# Side-chain edits in a nanobody designed against a Chloroflexota phosphoglycerate mutase

The target was a phosphoglycerate mutase from Chloroflexota. The site was a mostly helical surface on which basic side chains lay beside small hydrophobic patches, with a loop contributing at one edge. All structures were predicted, and every statement about binding rests on computed assessments of their interfaces, with nothing measured.

Target sequence: MRMIKILLIRHGDTDYVNEALAGRIDSPLNAEGLVQSQRVAKALKHLSINAIYASPLKRTQQTAQPLAKFLRLDVKINHELNQVNFGDWQGLSFDELIQDPNWKIFQENPALAKIPGGEDGIMVRERVSTAILKLINQYPRDAVIAIFSHGSIIRHTISHLIGLSLENLNQIRIAPASITTLAISGNKGKLLHLNQELPVNWL

Starting nanobody (VHH) sequence: QVQLQESGGGLVQPGGSLRLSCAASGTGASLDFMGWYRQAPGKERELVASIFDDDNKIYAESVEGRFTISRDNVKNTLYLQMNSLKPEDTAMYYCRDEDTLSWGQGTQVTVSS

Folding the sequences together gives this model.
């Protein structure tokens, strides 16, 4: 049975994390994010990783760079792994967002939310799931692929592969620099580790 | 087990300087990936500075240009040179071994007029 393992890594901390919705705003890692990137690399450097992918944004590429250096691998850019286009919400603080009634709808069910100038949850799930399946089909059995992306994108990948609906999407916490591992055969996945933080955060 | 012991804290006037030390000992002790963190009363512990095995250094924006992290691999000691201290630098300062995830017990820095 062919089983490819993917390591889904959320970018490290930025000044937007927990403050404002960055979306596709190309914010870099802050100091904590750079330290987190080094922790990720040291945790993963002994694995036989076949390839490293990142979204086109600076924060994911910066997070991938220390691991790529340890393994002497290139960071391959995949544009379909990009963060949700949050349109007019991009740059708004979470204090501003909670006043928009569409924000509450998005939090409860991304499929039903209308994001002005942005992507809906169905569009995001379709592009992400297609990109992941296309990507893994390029590698032989038992390959290990590291993918650096965004919280929403990782949640969509998990939900697609283990069969969760979009209304459950935002019930999954994906922390900065966390590592989620899936084993994939065909269109189905087995969740091996979820939101593994370094160091471990039990709450 | 890695053991970390901070020293060098104290009371200092605004604009003053302090040098913190962190002595590392025990099984698995190294200075390859180390950090200084601080925690003010009622606040979360935050990164101040970090030093990597290739001698690259990262500083929090609030301290960049004023603080310098360094290490002495012969003495197995990590340092934080703190210049131009401000009242907002008042905190308990901790060293951390990022490879073993070990913390020191902390040393208090108080900056007051």
């Amino acid at each position: 049975m062919r089983m490819i393992k993917i390591l889904l890594i959320r970018h490290g901390d930025t000044d937007y994390v927990n403050e404002a919705l960055a979306g596709r705003i190309d914010s870099p890692l802050n100091a904590e994010g750079l330290v987190q990137s080094q922790r990720v690399a040291k945790a993963l450097k002994h694995l036989s990783i076949n390839a490293i992918y990142a979204s086109p944004l600076k924060r994911t590429q910066q997070t991938a760079q220390p691991l790529a250096k340890f393994l002497r691998l290139d960071v391959k850019i995949n544009h379909e792994l990009n963060q949700v286009n949050f349109g007019d919400w991009q740059g708004l603080s979470f204090d501003e967002l909670i006043q928009d009634p569409n924000w509450k709808i998005f939090q409860e069910n991304p499929a039903l939310a209308k994001i002005p100038g942005g992507e809906d949850g169905i569009m995001v799930r379709e592009r992400v799931s297609t990109a992941i399946l296309k990507l893994i089909n390029q590698y032989p059995r038992d390959a290990v692929i590291a993918i650096f992306s965004h919280g929403s994108i990782i949640r969509h990948t998990i939900s697609h592969l283990i069969g969760l609906s979009l209304e459950n999407l935002n019930q999954i916490r994906i922390a900065p620099a966390s590592i989620t591992t899936l084993a994939i055969s065909g269109n189905k996945g087995k969740l091996l580790h979820l939101n593994q933080e370094l160091p471990v955060n039990w709450l | 087990q890695v053991q970390l012991q901070e020293s060098g804290g104290g009371l200092v006037q605004p604009g003053g300087s302090l040098r913190l030390s962190c002595a590392a000992s025990g099984t698995g002790a190294s200075l390859d990936f180390m950090g200084w963190y601080r925690q003010a009363p009622g606040k979360e512990r935050e990164l101040v500075a970090s030093i990597f095995d290739d001698d690259n250094k990262i500083y929090a924006e609030s301290v960049e240009g004023r603080f310098t992290i360094s290490r002495d691999n012969v003495k197995n000691t990590l340092y934080l040179q703190m210049n131009s201290l401000k009242p907002e630098d008042t905190a308990m300062y901790y060293c951390r071994d990022e490879d073993t995830l070990s913390w020191g017990q902390g040393t208090q820095v108080t900056v007051s007029s």

Numbering ran sequentially along each chain and followed no antibody scheme. In the starting model, binder Phe33 lay across target Val35, Gln38, Arg39 and Lys42, and binder Phe52 rested on Val35 and Gln38. The binder's acidic residues formed salt bridges to the target: Asp53 and Asp99 to Lys42, Asp54 to Lys69, and Glu98 to Arg39. Each variant was made from, and compared with, the best design so far, termed the baseline.

## 1. F52W and D99G

With F52W and D99G, the binder was predicted to rank far below the baseline. In CDR2, Phe52 had packed against target Val35 and Gln38, while Asp99 in CDR3 had paired with target Lys42. The variant could not be placed reliably on the target. Tryptophan may have crowded the helix, and glycine removed a complementary charge, but the two effects could not be separated.

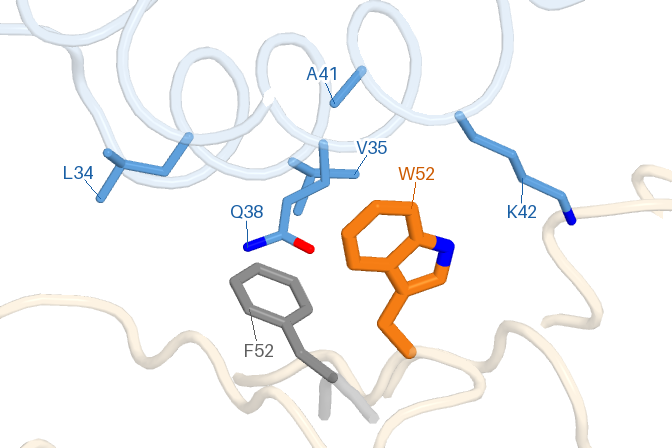
F52W is shown near target Val35, Gln38 and Lys42, with the old side chain in gray, the new one in orange and target residues in blue. The close-ups each come from a single predicted structure, whose polar contacts are dashed; some don't hold up in repeat predictions, and the text doesn't count them.

## 2. S50N and K57Y

Introducing S50N and K57Y into CDR2 increased the predicted affinity. Ser50 had only grazed target Val35, whereas Asn50 hydrogen-bonded to target Gln38, a natural pairing of amides. Position 57 made no persistent contact as either lysine or tyrosine, although removing a positive charge may have suited this basic site.

Binder Phe52 gained packing on target Lys42 and Phe70, and Asp53 also reached Phe70. Binder Phe33, Leu47 and Asp54 lost their contacts with target Lys42, Val35 and Lys69, respectively. Neither edit could be credited alone, and both entered the baseline.

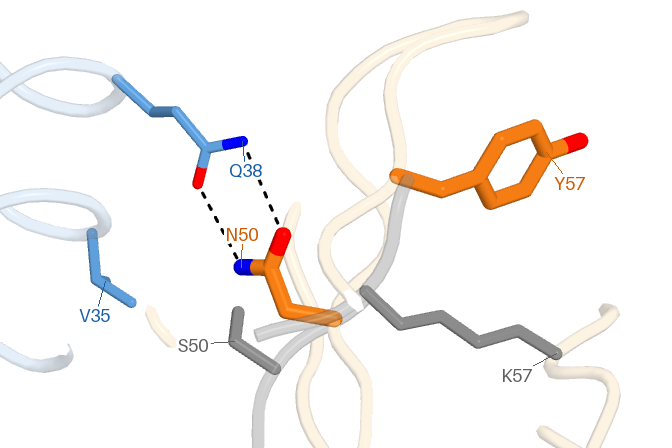
S50N and K57Y are shown with target Val35 and Gln38.

## 3. E98K and T100I

E98K and T100I, when placed in CDR3 of the baseline, shifted modelled binding very unfavorably. Glu98 had packed on target Val35 and held target Arg39 through both a salt bridge and a backbone hydrogen bond. Thr100 had only brushed target Pro199. No dependable complex emerged. Lysine would place a positive charge beside Arg39, making repulsion a plausible cause, though isoleucine may have contributed.

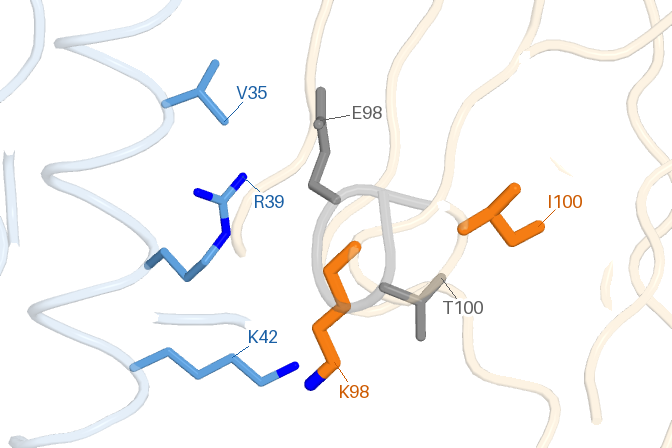
E98K and T100I are shown near target Val35, Arg39 and Lys42, with the variant superimposed on the earlier design's pose.

## 4. T100Y and L101F

With T100Y and L101F, the binder likely ranked well below the baseline. Leu101 had supplied CDR3's packing against target Pro199, which Thr100 scarcely reached, and the variant's binding position was uncertain. Aromatic rings often stack well on proline, but two adjacent rings may have been too bulky for this edge of the site.

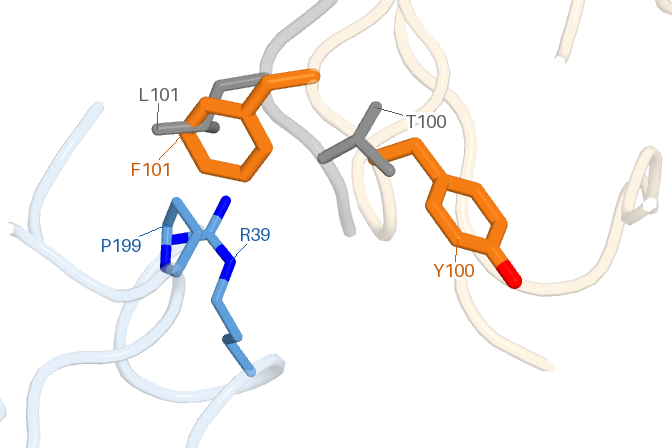
L101F and T100Y are shown with target Arg39 and Pro199.

## 5. F33E and I58W

Introducing F33E and I58W sharply decreased the predicted affinity. Phe33 in CDR1 had covered target Val35, Gln38 and Arg39, and Ile58 in CDR2 had packed on target Leu34 and Gln38. The modelling settled on no clear arrangement. Glutamate matched the site's charge but could not supply a broad nonpolar face, while tryptophan may have overfilled the space beside Leu34.

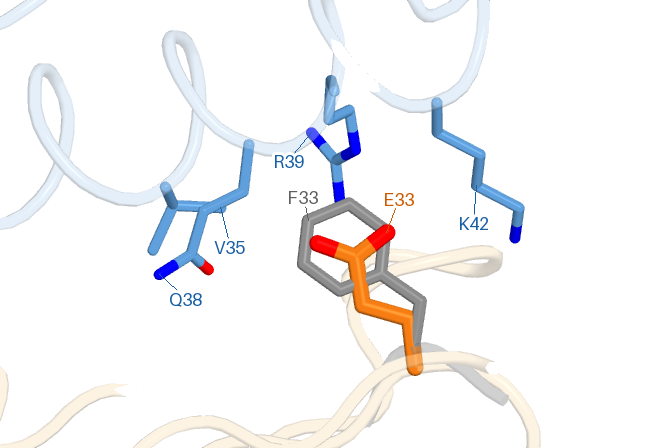
F33E is shown with target Val35, Gln38, Arg39 and Lys42.

## 6. N50S and F52T

N50S and F52T, when placed in the baseline, shifted predicted binding unfavorably. Serine preserved the hydrogen bond from position 50 to target Gln38. Phe52 had touched target Gln38, Lys42 and Phe70, whereas the smaller threonine reached only Gln38. Binder Leu47 regained target Val35, but binder Asp53 and Asp99 lost their packing on target Phe70 and Lys42, respectively. In this combination, the lost packing may have lacked sufficient compensation.

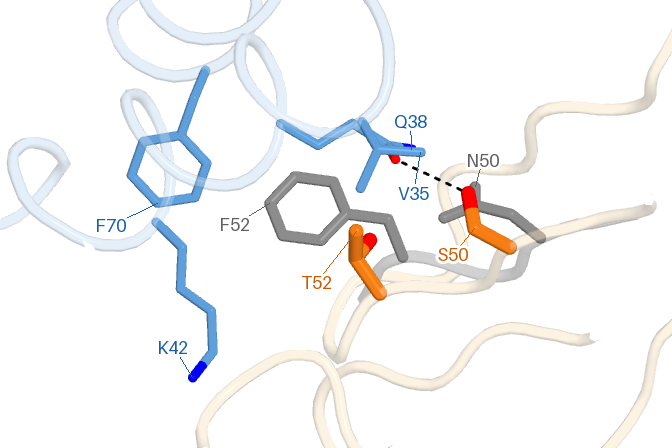
F52T and N50S are shown with target Val35, Gln38, Lys42 and Phe70.

## 7. N50S and F52D

With N50S and F52D, the binder likely ranked alongside the baseline, which was retained. Ser50 again hydrogen-bonded to target Gln38, while Asp52 gave up the ring's packing and only skimmed that residue. Binder Asp53 exchanged target Phe70 for Lys42, Asp54 formed a salt bridge with target Lys45, and Leu47 packed on target Val35.

This variant differed from the preceding one only at position 52, so aspartate was predicted to serve better than threonine alongside Ser50. Added negative charge near the target's lysines may have offset the missing ring.

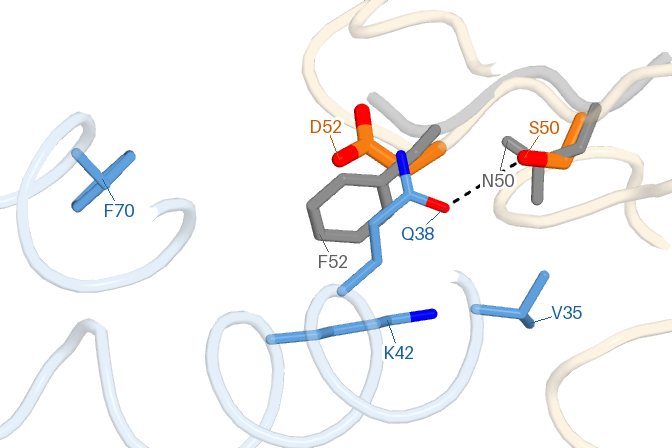
F52D and N50S are shown with target Val35, Gln38, Lys42 and Phe70.

## 8. F52D and N56F

Introducing F52D and N56F greatly decreased the computed affinity. Asn56 in CDR2 had hydrogen-bonded to target Lys69, and Phe52 had packed on target Gln38, Lys42 and Phe70. The variant yielded no trustworthy complex. Because F52D had been tolerated with Ser50, suspicion fell on Phe56, whose side chain could not accept a hydrogen bond from lysine. The differing residue at position 50 left that inference uncertain.

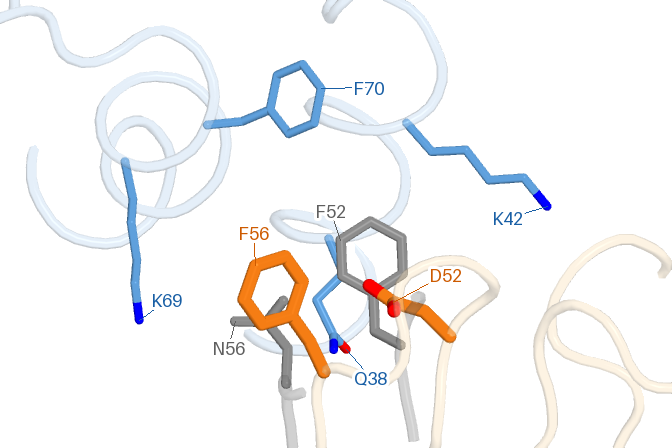
F52D and N56F are shown with target Gln38, Lys42, Lys69 and Phe70.

## 9. N50D and R96Q

N50D and R96Q, when placed in the baseline, moved modelled binding strongly in the unfavorable direction. Asn50 had hydrogen-bonded to target Gln38. Arg96 in CDR3 had sat near the like charge of target Arg39, but had also formed a salt bridge with target Glu32. The variant's placement was unresolved. Glutamine would relieve the repulsion at the cost of that bridge, and aspartate lacked asparagine's hydrogen-bond donor, so either edit could have been responsible.

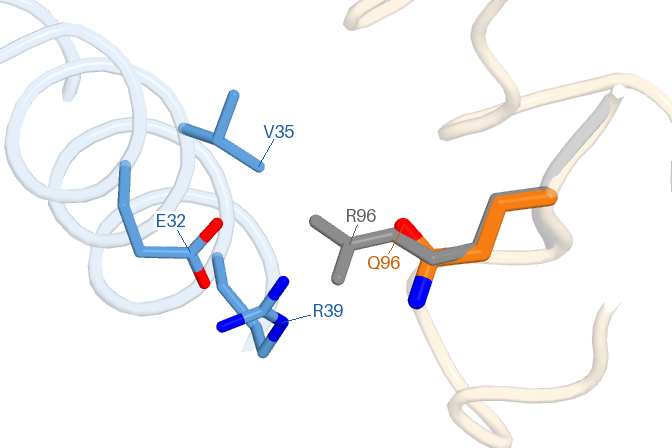
R96Q is shown near target Glu32, Val35 and Arg39, with the variant overlaid on the earlier design's pose.

## 10. F52T and N56E

With F52T and N56E, the binder was predicted to rank far above the baseline. Where Asn56 had offered a hydrogen bond, the longer, charged Glu56 both packed on target Lys69 and formed a salt bridge with it. Thr52 kept only target Gln38 of the ring's former partners. Binder Phe33 and Asp53 gained packing on target Lys42, Asp54 paired with target Lys45, and Asp53 left target Phe70.

F52T had earlier accompanied a predicted decline, which suggested that Glu56 or the retained Asn50 mattered here. The smaller threonine may also have let neighboring residues approach the lysines. Both edits were carried forward.

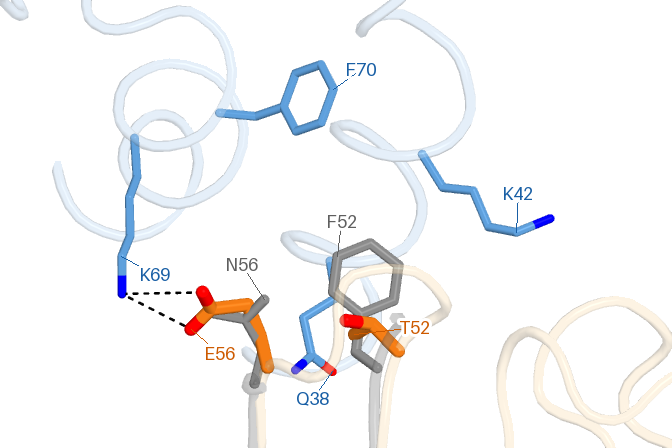
F52T and N56E are shown with target Gln38, Lys42, Lys69 and Phe70.

## 11. T52P and Y57T

Introducing T52P and Y57T decreased the predicted affinity. Proline packed on target Gln38 as threonine had, while position 57 lost its marginal contact with that residue. Binder Asn50 gained packing on target Val35 and Glu56 gained a backbone hydrogen bond with Gln38, but binder Phe33 and Asp53 both lost their packing on target Lys42. Proline's constrained backbone may have reshaped CDR2, although its effect was not isolated.

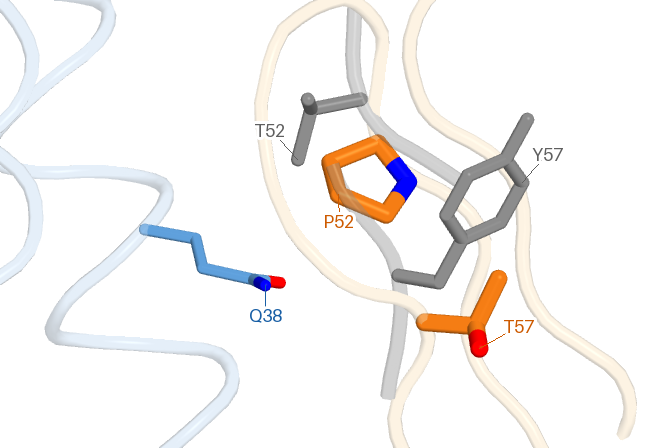
T52P and Y57T are shown with target Gln38.

## 12. E98D and T100N

E98D and T100N, when placed in the baseline, shifted computed binding very unfavorably. Asp98 kept the salt bridge to target Arg39 but lost glutamate's backbone hydrogen bond with it and the packing on target Val35. Asn100 lost threonine's faint contact with target Pro199.

Contacts also rearranged in CDR2: Asn50 traded its hydrogen bond to target Gln38 for packing on Val35, Ile58 moved from Gln38 to target Ala31, Glu56 reached Gln38, and Asp54 left target Phe70. Charge alone therefore seemed insufficient at position 98, where glutamate's extra methylene may have set the spacing.

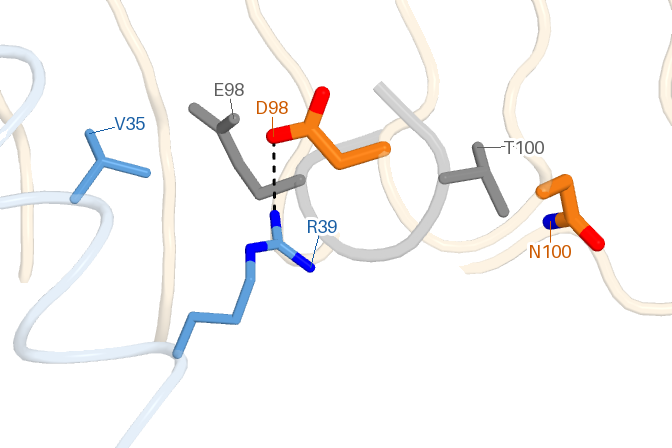
E98D and T100N are shown with target Val35 and Arg39.

## 13. D53Q and E56Q

With D53Q and E56Q, the binder likely ranked below the baseline. Asp53 had packed on target Lys42 and paired with Lys45, whereas Gln53 hydrogen-bonded to the backbone of target Gln38 and packed on Phe70. Gln56 made no lasting contact, forfeiting target Lys69.

The binder shifted on the target, and its Asp54 also lost the Lys45 bridge. Binder Phe33 left target Lys42, and Asn50 lost its bond to Gln38. New hydrogen bonds from binder Tyr37 to target Arg39 and from Asp54 to Gln38 apparently did not compensate, consistent with the acids having positioned CDR2.

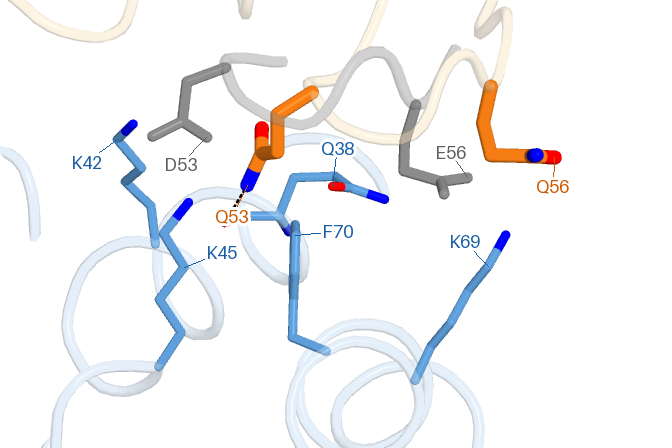
D53Q and E56Q are shown with target Gln38, Lys42, Lys45, Lys69 and Phe70.

## 14. N50L and T52Y

Introducing N50L and T52Y markedly decreased the expected affinity. Both original residues had engaged target Gln38, Asn50 by a hydrogen bond and Thr52 by packing. No convincing binding geometry was found. Leucine's side chain could not make that bond. Phenylalanine had fitted at position 52 earlier, so ring size alone was an incomplete explanation, although tyrosine may have suited the rearranged interface poorly.

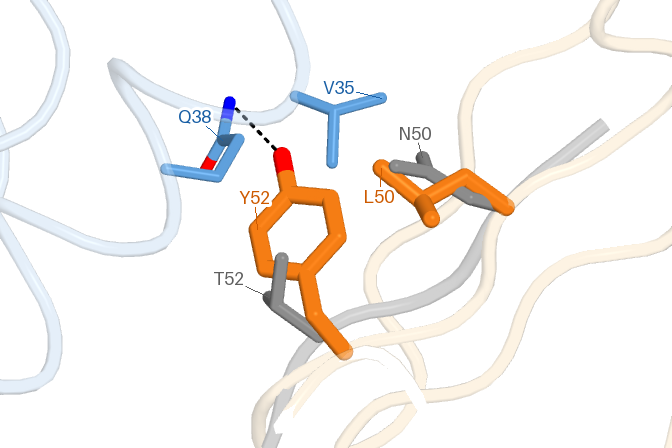
N50L and T52Y are shown with target Val35 and Gln38.

## 15. I58T and D99S

I58T and D99S, when placed in the baseline, shifted predicted binding substantially for the worse. Ile58 had packed on target Leu34 and Gln38, and Asp99 had both packed and paired with target Lys42. The variant could not be positioned with confidence. Threonine offered less hydrophobic surface and serine carried no charge, so two separate supports were probably weakened together.

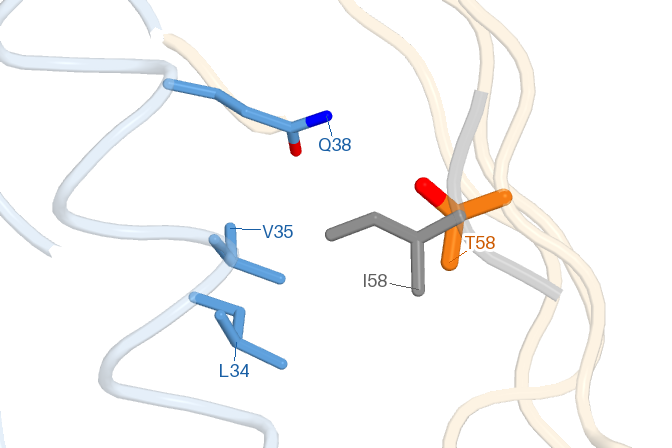
I58T is shown with target Leu34, Val35 and Gln38.

## 16. E56R and L101N

With E56R and L101N, the binder likely ranked far below the baseline. Glu56 had packed and paired with target Lys69, and Leu101 had rested on target Pro199. The modelled complex was too uncertain to assign new contacts. Arginine would be expected to repel Lys69, while polar asparagine was a poor substitute for leucine against a proline ring.

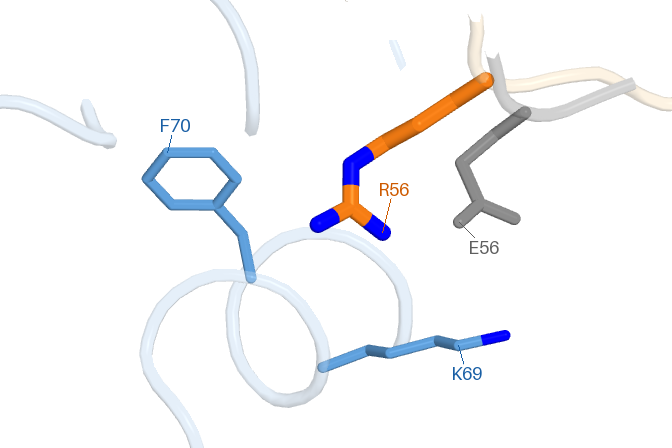
E56R is shown with target Lys69 and Phe70.

## Final design and preferences of the site

The best design was variant 10, which carried S50N, F52T, N56E and K57Y. It was predicted to bind far better than the starting nanobody, although confidence in its modelled interface was only moderate.

Final sequence: QVQLQESGGGLVQPGGSLRLSCAASGTGASLDFMGWYRQAPGKERELVANITDDDEYIYAESVEGRFTISRDNVKNTLYLQMNSLKPEDTAMYYCRDEDTLSWGQGTQVTVSS

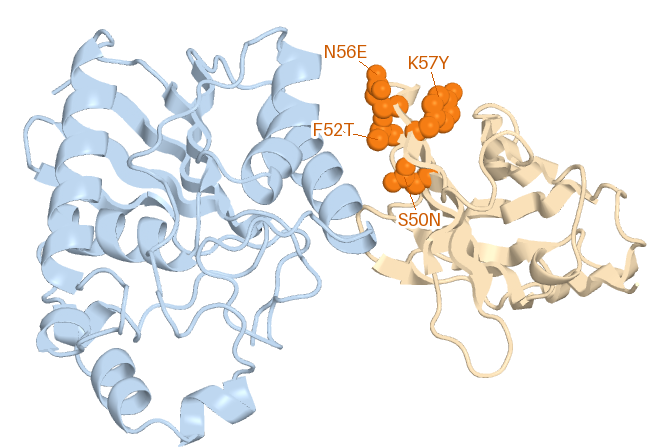
The whole final complex is shown with the target in pale blue, the binder in pale orange and the side chains that differ from the start as orange spheres.

The predictions favored a binder that met the target's basic residues with well-placed acids: Glu56 for Lys69, Asp53 and Asp54 for Lys45, Asp99 for Lys42, and Glu98 for Arg39, where side-chain length appeared to matter. Binder Arg96 supplied the opposite charge for target Glu32. Nonpolar packing came from binder Phe33 over target Gln38, Arg39 and Lys42, Leu47 on Ala31, Ile58 on Leu34, and Leu101 on Pro199. At target Gln38, the models favored a neutral hydrogen-bonding partner such as binder Asn50. Position 52 depended on context, with threonine faring best alongside Asn50 and Glu56.

The predictions disfavored neutralizing or reversing the interface acids, shortening Glu98, placing polar residues at positions 33, 58 or 101, and adding aromatic bulk at 52, 56, 58, 100 or 101. Because edits were made in pairs, these preferences remained inferences about the individual positions.